Student: How does a small protein grip a site where positively charged arginine and lysine side chains sit beside an exposed tryptophan and a glutamate? The target is an XRE family transcriptional regulator from Mycobacteriales, possibly just one domain of it.

Target sequence: MPATPPLNATTRAFGERVRARRLELGLSQEAAAARCGIHWTQLGKVERGQRSLRLETIVKIAEGLDVDAGKLVSGLPTPA

The starting minibinder, 67 residues long: MTRKELIWKYAMMIIESLDDDTEKEFREVKRMLAKEGLGDAGFKDVMRMIKAIFPTGDDEAVYRAWN

Modelled complex:
Amino acid sequence: MPATPPLNATTRAFGERVRARRLELGLSQEAAAARCGIHWTQLGKVERGQRSLRLETIVKIAEGLDVDAGKLVSGLPTPA
Amino acid sequence: MTRKELIWKYAMMIIESLDDDTEKEFREVKRMLAKEGLGDAGFKDVMRMIKAIFPTGDDEAVYRAWN
């Protein structure tokens, strides 16, 4: 049972997409984080929906996971 | 608090943190661990516990099995 819930529906859905893409590539969180240029603890939080990210971090994650940033953000639910 | 309980405490503090300045956060946790009598080995165990928690989604199961 996770100790910290996602911040909101938006961050939860984004984190799920990031995790799904990472698993698609067969990458560990450490390997994926290295490719994204972020610490692996931050990637772990992102995947659990615990981070509301700066635009530049979203771009870095998309590049590191070899996926169009639009696929990560398109159609995300609004927080309200 | 036992050593295992302290490792859990600081692992949860990192997991729950909203701060994106990872280096500053880790320095703070290391300082707190030192006050508790835990050194670099304590911090390594904190990181090891977090690494086990993130892929499972069952934080307490990881704690129960921790060695």
């Amino acid at each position: 049972m996770p100790a910290t819930p996602p911040l909101n529906a938006t961050t939860r859905a984004f984190g799920e997409r990031v995790r799904a893409r990472r698993l698609e590539l067969g990458l560990s969180q450490e390997a994926a984080a290295a490719r994204c240029g972020i610490h692996w603890t931050q990637l772990g939080k992102v995947e659990r929906g615990q981070r509301s990210l700066r635009l530049e971090t979203i771009v870095k994650i998309a590049e590191g996971l070899d996926v169009d940033a639009g696929k990560l953000v398109s159609g995300l639910p609004t927080p309200a | 608090m036992t050593r295992k309980e302290l490792i859990w405490k600081y692992a949860m503090m990192i997991i729950e943190s909203l701060d994106d300045d990872t280096e500053k956060e880790f320095r703070e946790v290391k300082r707190m661990l030192a006050k508790e009598g835990l050194g670099d080995a304590g911090f390594k165990d904190v990181m090891r516990m977090i690494k086990a928690i993130f892929p499972t989604g069952d934080d307490e199961a990881v704690y129960r099995a921790w060695n």

Tutor: It has to suit both charged and nonpolar surfaces at once. Every structure and change in binding discussed here is computed, with no measurement to confirm it.

Student: The starting design is our reference until a candidate beats it. Binder Phe54 lies against target Trp40, Thr41, Gly44 and Arg48. What does Phe54 to Ser do?

Tutor: That swap is computed to be strongly unfavorable, and no reliable binding pose emerges. Serine is probably too small and polar to cover the patch beneath the ring.

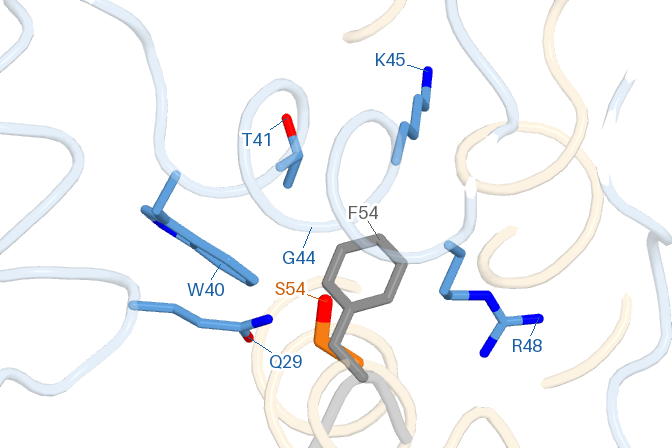
Phe54 to Ser, overlaid on the reference pose, with the old side chain gray, the new one orange and target residues, including Trp40 and Arg48, blue. These views use one predicted model apiece and draw its polar contacts as dashes; the discussion ignores those that don't recur across predictions.

Student: Binder Asp59 touches target Ala3 and forms a salt bridge with target Arg48. How about Asp59 to Ser?

Tutor: The computed effect is very unfavorable, leaving the binder's placement uncertain. A neutral hydroxyl likely cannot replace the charge pairing with arginine.

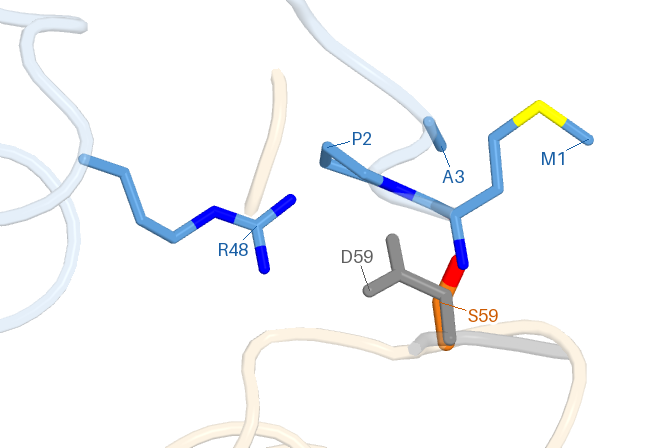
Asp59 to Ser, overlaid on the reference pose near target Ala3 and Arg48.

Student: Asp19, in a binder loop, only grazes target Gln42, Lys45 and Arg51. What about Asp19 to Glu?

Tutor: This is computed to be strongly favorable, and the candidate becomes the reference. Glu19 makes a backbone hydrogen bond to target Gln42. The longer side chain may let the loop settle differently, though that bond alone hardly explains so large a gain.

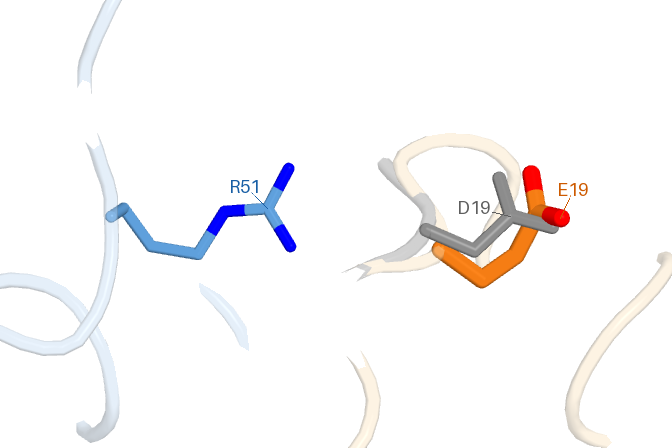
Asp19 to Glu beside target Arg51.

Student: With that bond to target Gln42 in place, what follows from Glu19 to Arg?

Tutor: A sharply unfavorable prediction, with no dependable pose. The added positive charge may be repelled by nearby target Arg51. Glu19 stays.

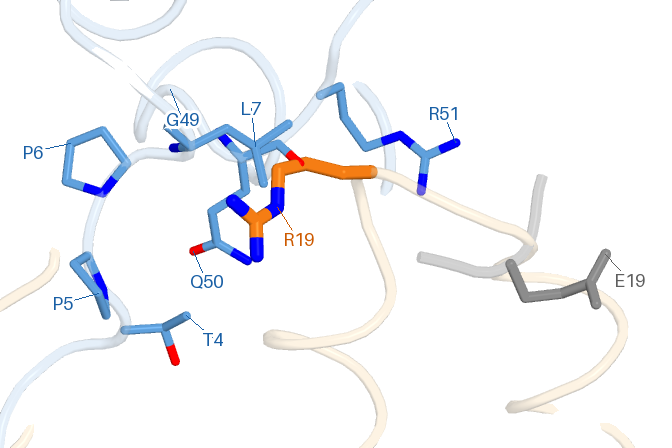
Glu19 to Arg, overlaid on the reference pose near target Leu7, Gln50 and Arg51.

Student: In the same loop, binder Leu18 has a backbone hydrogen bond to target Arg51. How does Leu18 to Asp fare?

Tutor: It is computed to be highly favorable, so Asp18 joins Glu19 in the reference. It nestles against target Leu7, Arg51 and Ser52, forming a salt bridge with the arginine and a hydrogen bond to the serine's backbone. These gains apparently outweigh the loss of backbone hydrogen bonds from binder Ile15 to target Gln50 and binder Phe54 to target Arg19.

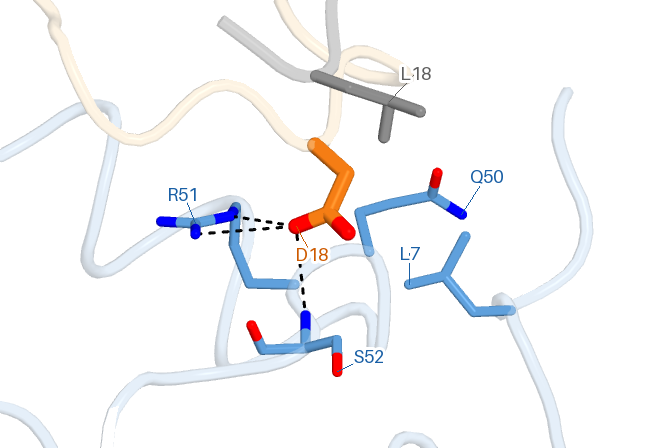
Leu18 to Asp among target Leu7, Gln50, Arg51 and Ser52.

Student: Trp66, near the binder's end, has no persistent contact with the target. And Trp66 to Phe?

Tutor: Strongly unfavorable, by computation. Phenylalanine makes no lasting contact either, so the interface offers no explanation. Perhaps the larger ring supports the binder's own fold.

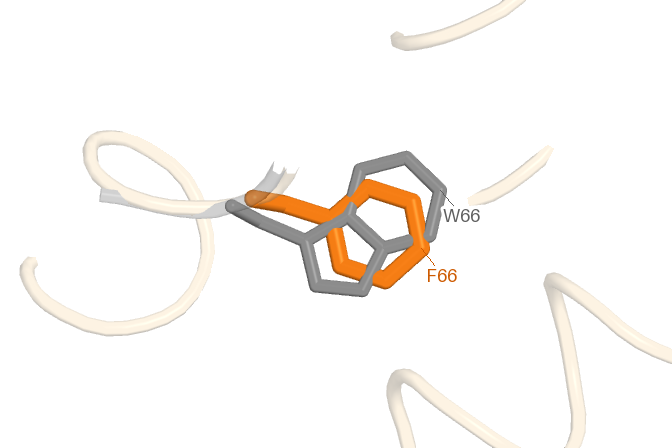
Trp66 to Phe, with no target residue close enough to draw.

Student: Lys51, on the binder's third helix, pairs with target Glu30 and leans on target Trp40. What happens with Lys51 to Glu?

Tutor: Reversing the charge is computed to be very unfavorable. Glu51 still reaches the tryptophan but puts a negative charge beside target Glu30, probably causing repulsion. Binder Asp18 also loses its salt bridge and its hydrogen bond to target Ser52, although the backbone bonds from binder Ile15 and Phe54 return.

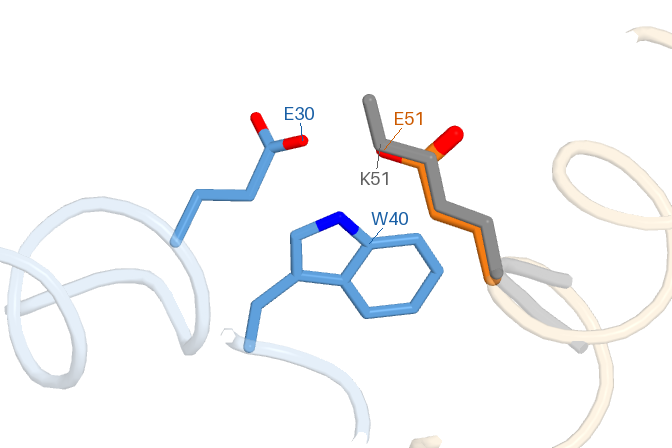
Lys51 to Glu beside target Glu30 and Trp40.

Student: Phe26, on the binder's second helix, rests on target His39 and Thr41. What of Phe26 to Ile?

Tutor: The prediction is heavily unfavorable, and no convincing complex forms. Both residues are hydrophobic, which suggests that the flat ring's shape and reach matter here.

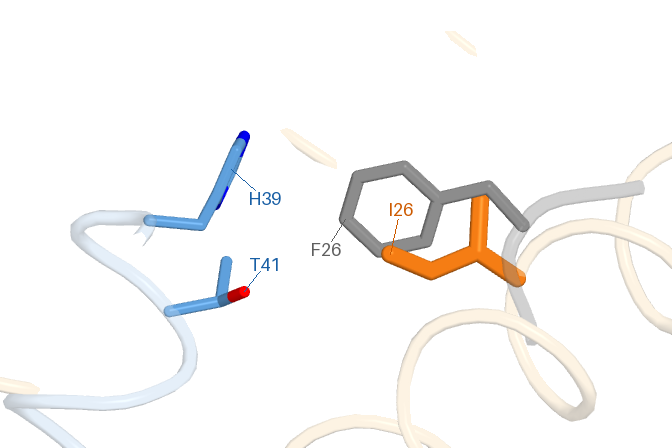
Phe26 to Ile, overlaid on the reference pose by target His39 and Thr41.

Student: Binder loop residue Asp58 just brushes target Met1. What does Asp58 to Ala give?

Tutor: It is computed to be strongly unfavorable, with no well-defined pose. So faint a contact doesn't account for that. Aspartate may instead stabilize the turn into the binder's fourth helix.

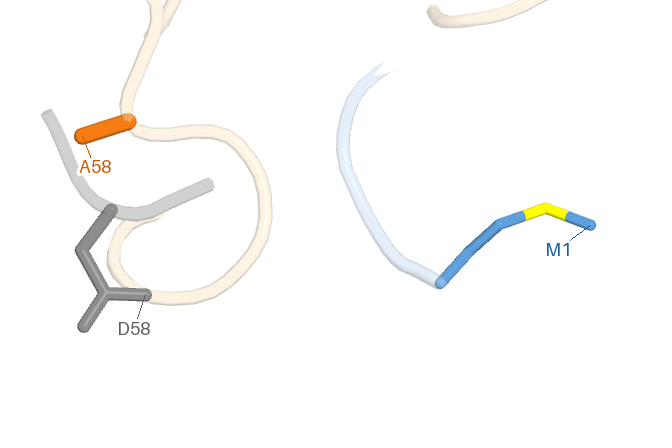
Asp58 to Ala near target Met1.

Student: Binder Asp18 holds target Arg51 by a salt bridge and target Ser52 by a hydrogen bond. How about Asp18 to Gln?

Tutor: The computed outcome is unfavorable. Glutamine hydrogen-bonds to target Arg51 and the backbone of target Gln50, and the backbone bonds from binder Ile15 and Phe54 reappear. Like leucine, however, it is neutral, so the missing salt bridge is the likely cost.

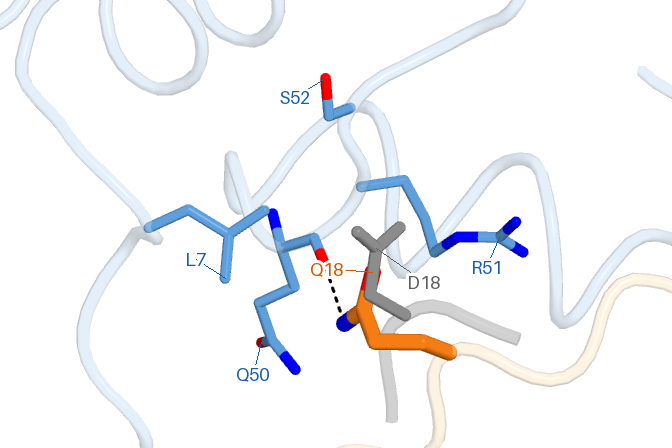
Asp18 to Gln among target Leu7, Gln50, Arg51 and Ser52.

Student: Pro55, on the binder's third helix, makes glancing contact with target Arg19. What about Pro55 to Lys?

Tutor: This candidate is computed to be favorable, and Lys55 is carried forward. The lysine finds no stable partner on the target, but neighboring binder Phe54 now also meets target Lys45. Replacing the rigid proline may let that ring seat better.

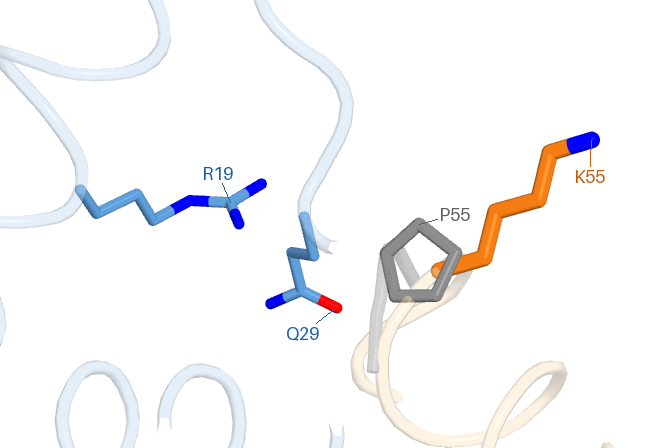
Pro55 to Lys near target Arg19 and Gln29.

Student: Back at binder Glu19, with its backbone bond to target Gln42, what does Glu19 to Tyr do?

Tutor: Predicted binding is about unchanged, so the reference keeps Glu19. Tyrosine makes the same backbone bond. Since it matches glutamate while aspartate and arginine do much worse, negative charge seems neither necessary nor sufficient here.

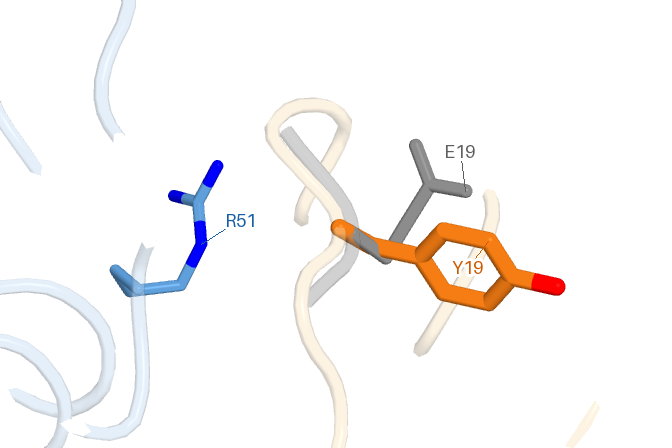
Glu19 to Tyr beside target Arg51.

Student: Binder Phe54 now covers target Trp40, Thr41, Gly44, Lys45 and Arg48. And Phe54 to Thr?

Tutor: That is computed to be severely unfavorable, without a trustworthy pose. Like serine, threonine probably leaves most of the patch uncovered.

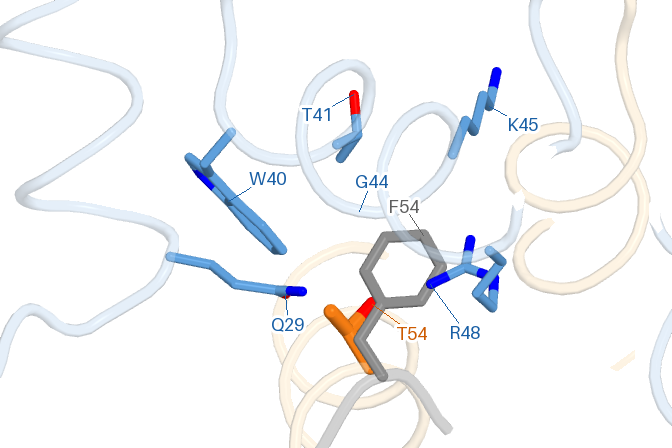
Phe54 to Thr facing target Trp40, Thr41, Gly44, Lys45 and Arg48.

Student: Thr22, on the binder's second helix, touches target His39 and hydrogen-bonds to target Gln42. How does Thr22 to Ser compare?

Tutor: It comes out unfavorable in the computation. Serine keeps both contacts, but binder Asp18 loses its packing against target Arg51 and Ser52 and its bond to the latter, gaining a backbone bond to the arginine. Threonine's methyl group may help position the adjoining loop.

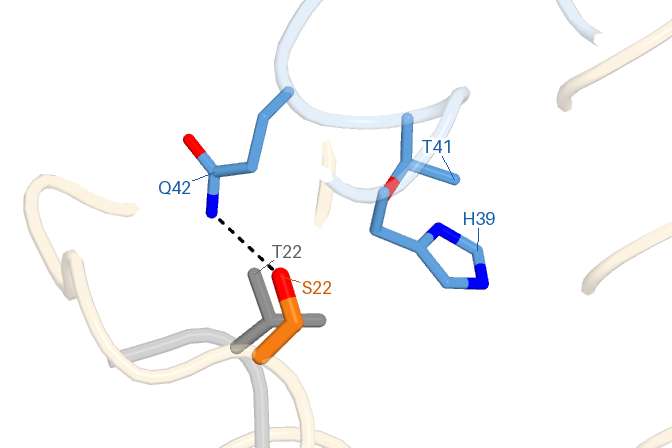
Thr22 to Ser by target His39, Thr41 and Gln42.

Student: What about Phe54 to Trp, where the binder's ring covers that patch from target Trp40 to Arg48?

Tutor: The swap is computed to be strongly unfavorable. Tryptophan touches the same residues and adds a backbone hydrogen bond to target Arg48. Yet binder Trp8 loses target Ala3, and binder Glu16 loses target Thr4. The bulkier ring may shift the binder away from the target's N-terminal tail.

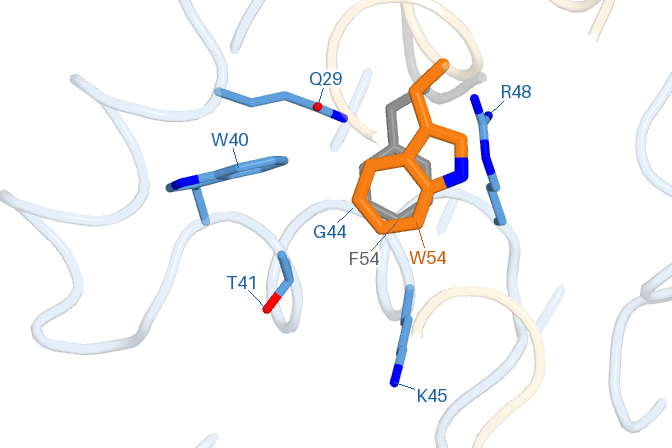
Phe54 to Trp facing target Trp40, Thr41, Gly44, Lys45 and Arg48.

Student: Next door, binder Ile53 scarcely reaches target Arg48. What comes of Ile53 to Arg?

Tutor: A very unfavorable computed result. The new arginine touches target Ala3 but sits close to target Arg48, which likely repels it. Binder Trp8 again loses its tail contact, and binder Glu16 its hydrogen bond to target Thr4.

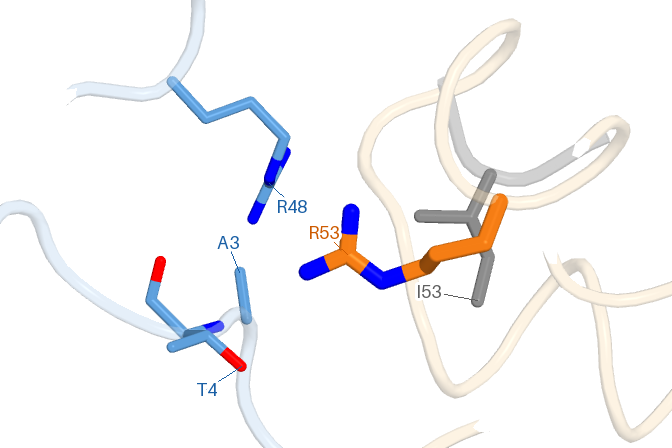
Ile53 to Arg near target Ala3, Thr4 and Arg48.

Student: Glu60, on the binder's fourth helix, skims target Met1. What does Glu60 to Tyr change?

Tutor: It is computed to be roughly neutral, and the reference stands. Tyrosine rests against target Ala3 while binder Glu16 loses its hydrogen bond to target Thr4, possibly an even trade.

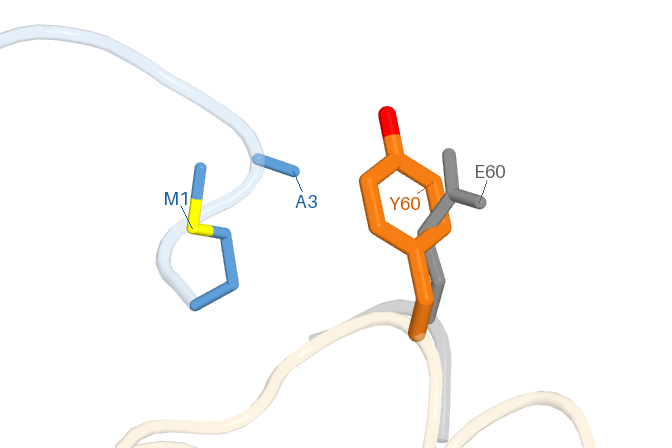
Glu60 to Tyr near target Met1 and Ala3.

Student: And Lys51 to Arg, where the binder's lysine pairs with target Glu30 and lies on target Trp40?

Tutor: The prediction shows no appreciable change, so Lys51 remains. Arginine keeps both interactions. Given the glutamate result, positive charge seems to matter more than which residue supplies it.

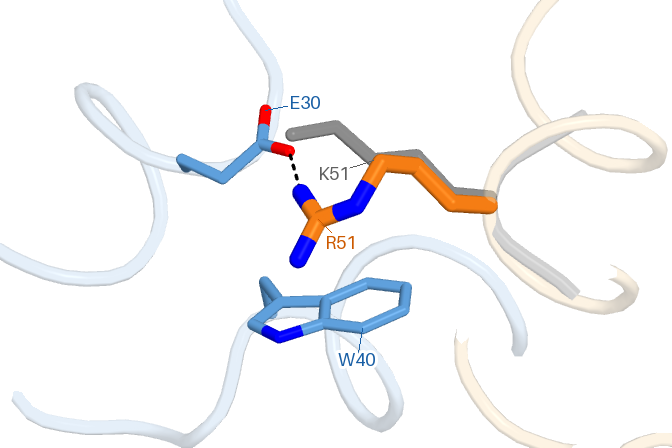
Lys51 to Arg beside target Glu30 and Trp40.

Student: Which design comes out best overall?

Tutor: The one carrying Asp19 to Glu, Leu18 to Asp and Pro55 to Lys. It is computed to be far more favorable than the start, with a confidently predicted interface.

Its sequence: MTRKELIWKYAMMIIESDEDDTEKEFREVKRMLAKEGLGDAGFKDVMRMIKAIFKTGDDEAVYRAWN

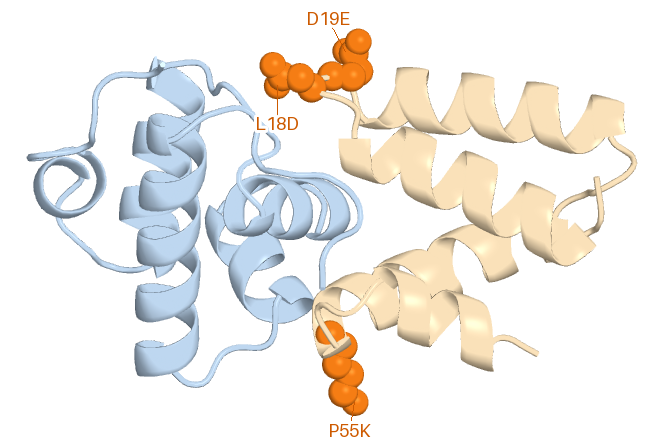
The final complex, with the target pale blue, the binder pale orange and binder Asp18, Glu19 and Lys55 as orange spheres.

Student: So what does this target want from a binder?

Tutor: The predictions favor closely fitted rings flanked by matching charges. Binder position 54 prefers phenylalanine over small polar residues or tryptophan for the patch around target Trp40 and Gly44. Position 26 prefers phenylalanine to isoleucine against target His39 and Thr41. Aspartates at binder positions 18 and 59 pair with target Arg51 and Arg48, while lysine or arginine at binder position 51 answers target Glu30.

Elsewhere on the binder, they favor glutamate or tyrosine at 19, threonine at 22 and lysine over proline at 55. They argue against arginine at 19 or 53, near the target's own arginines, and against glutamate at 51. They also favor keeping binder Asp58 and Trp66, even though these make little or no contact with the target.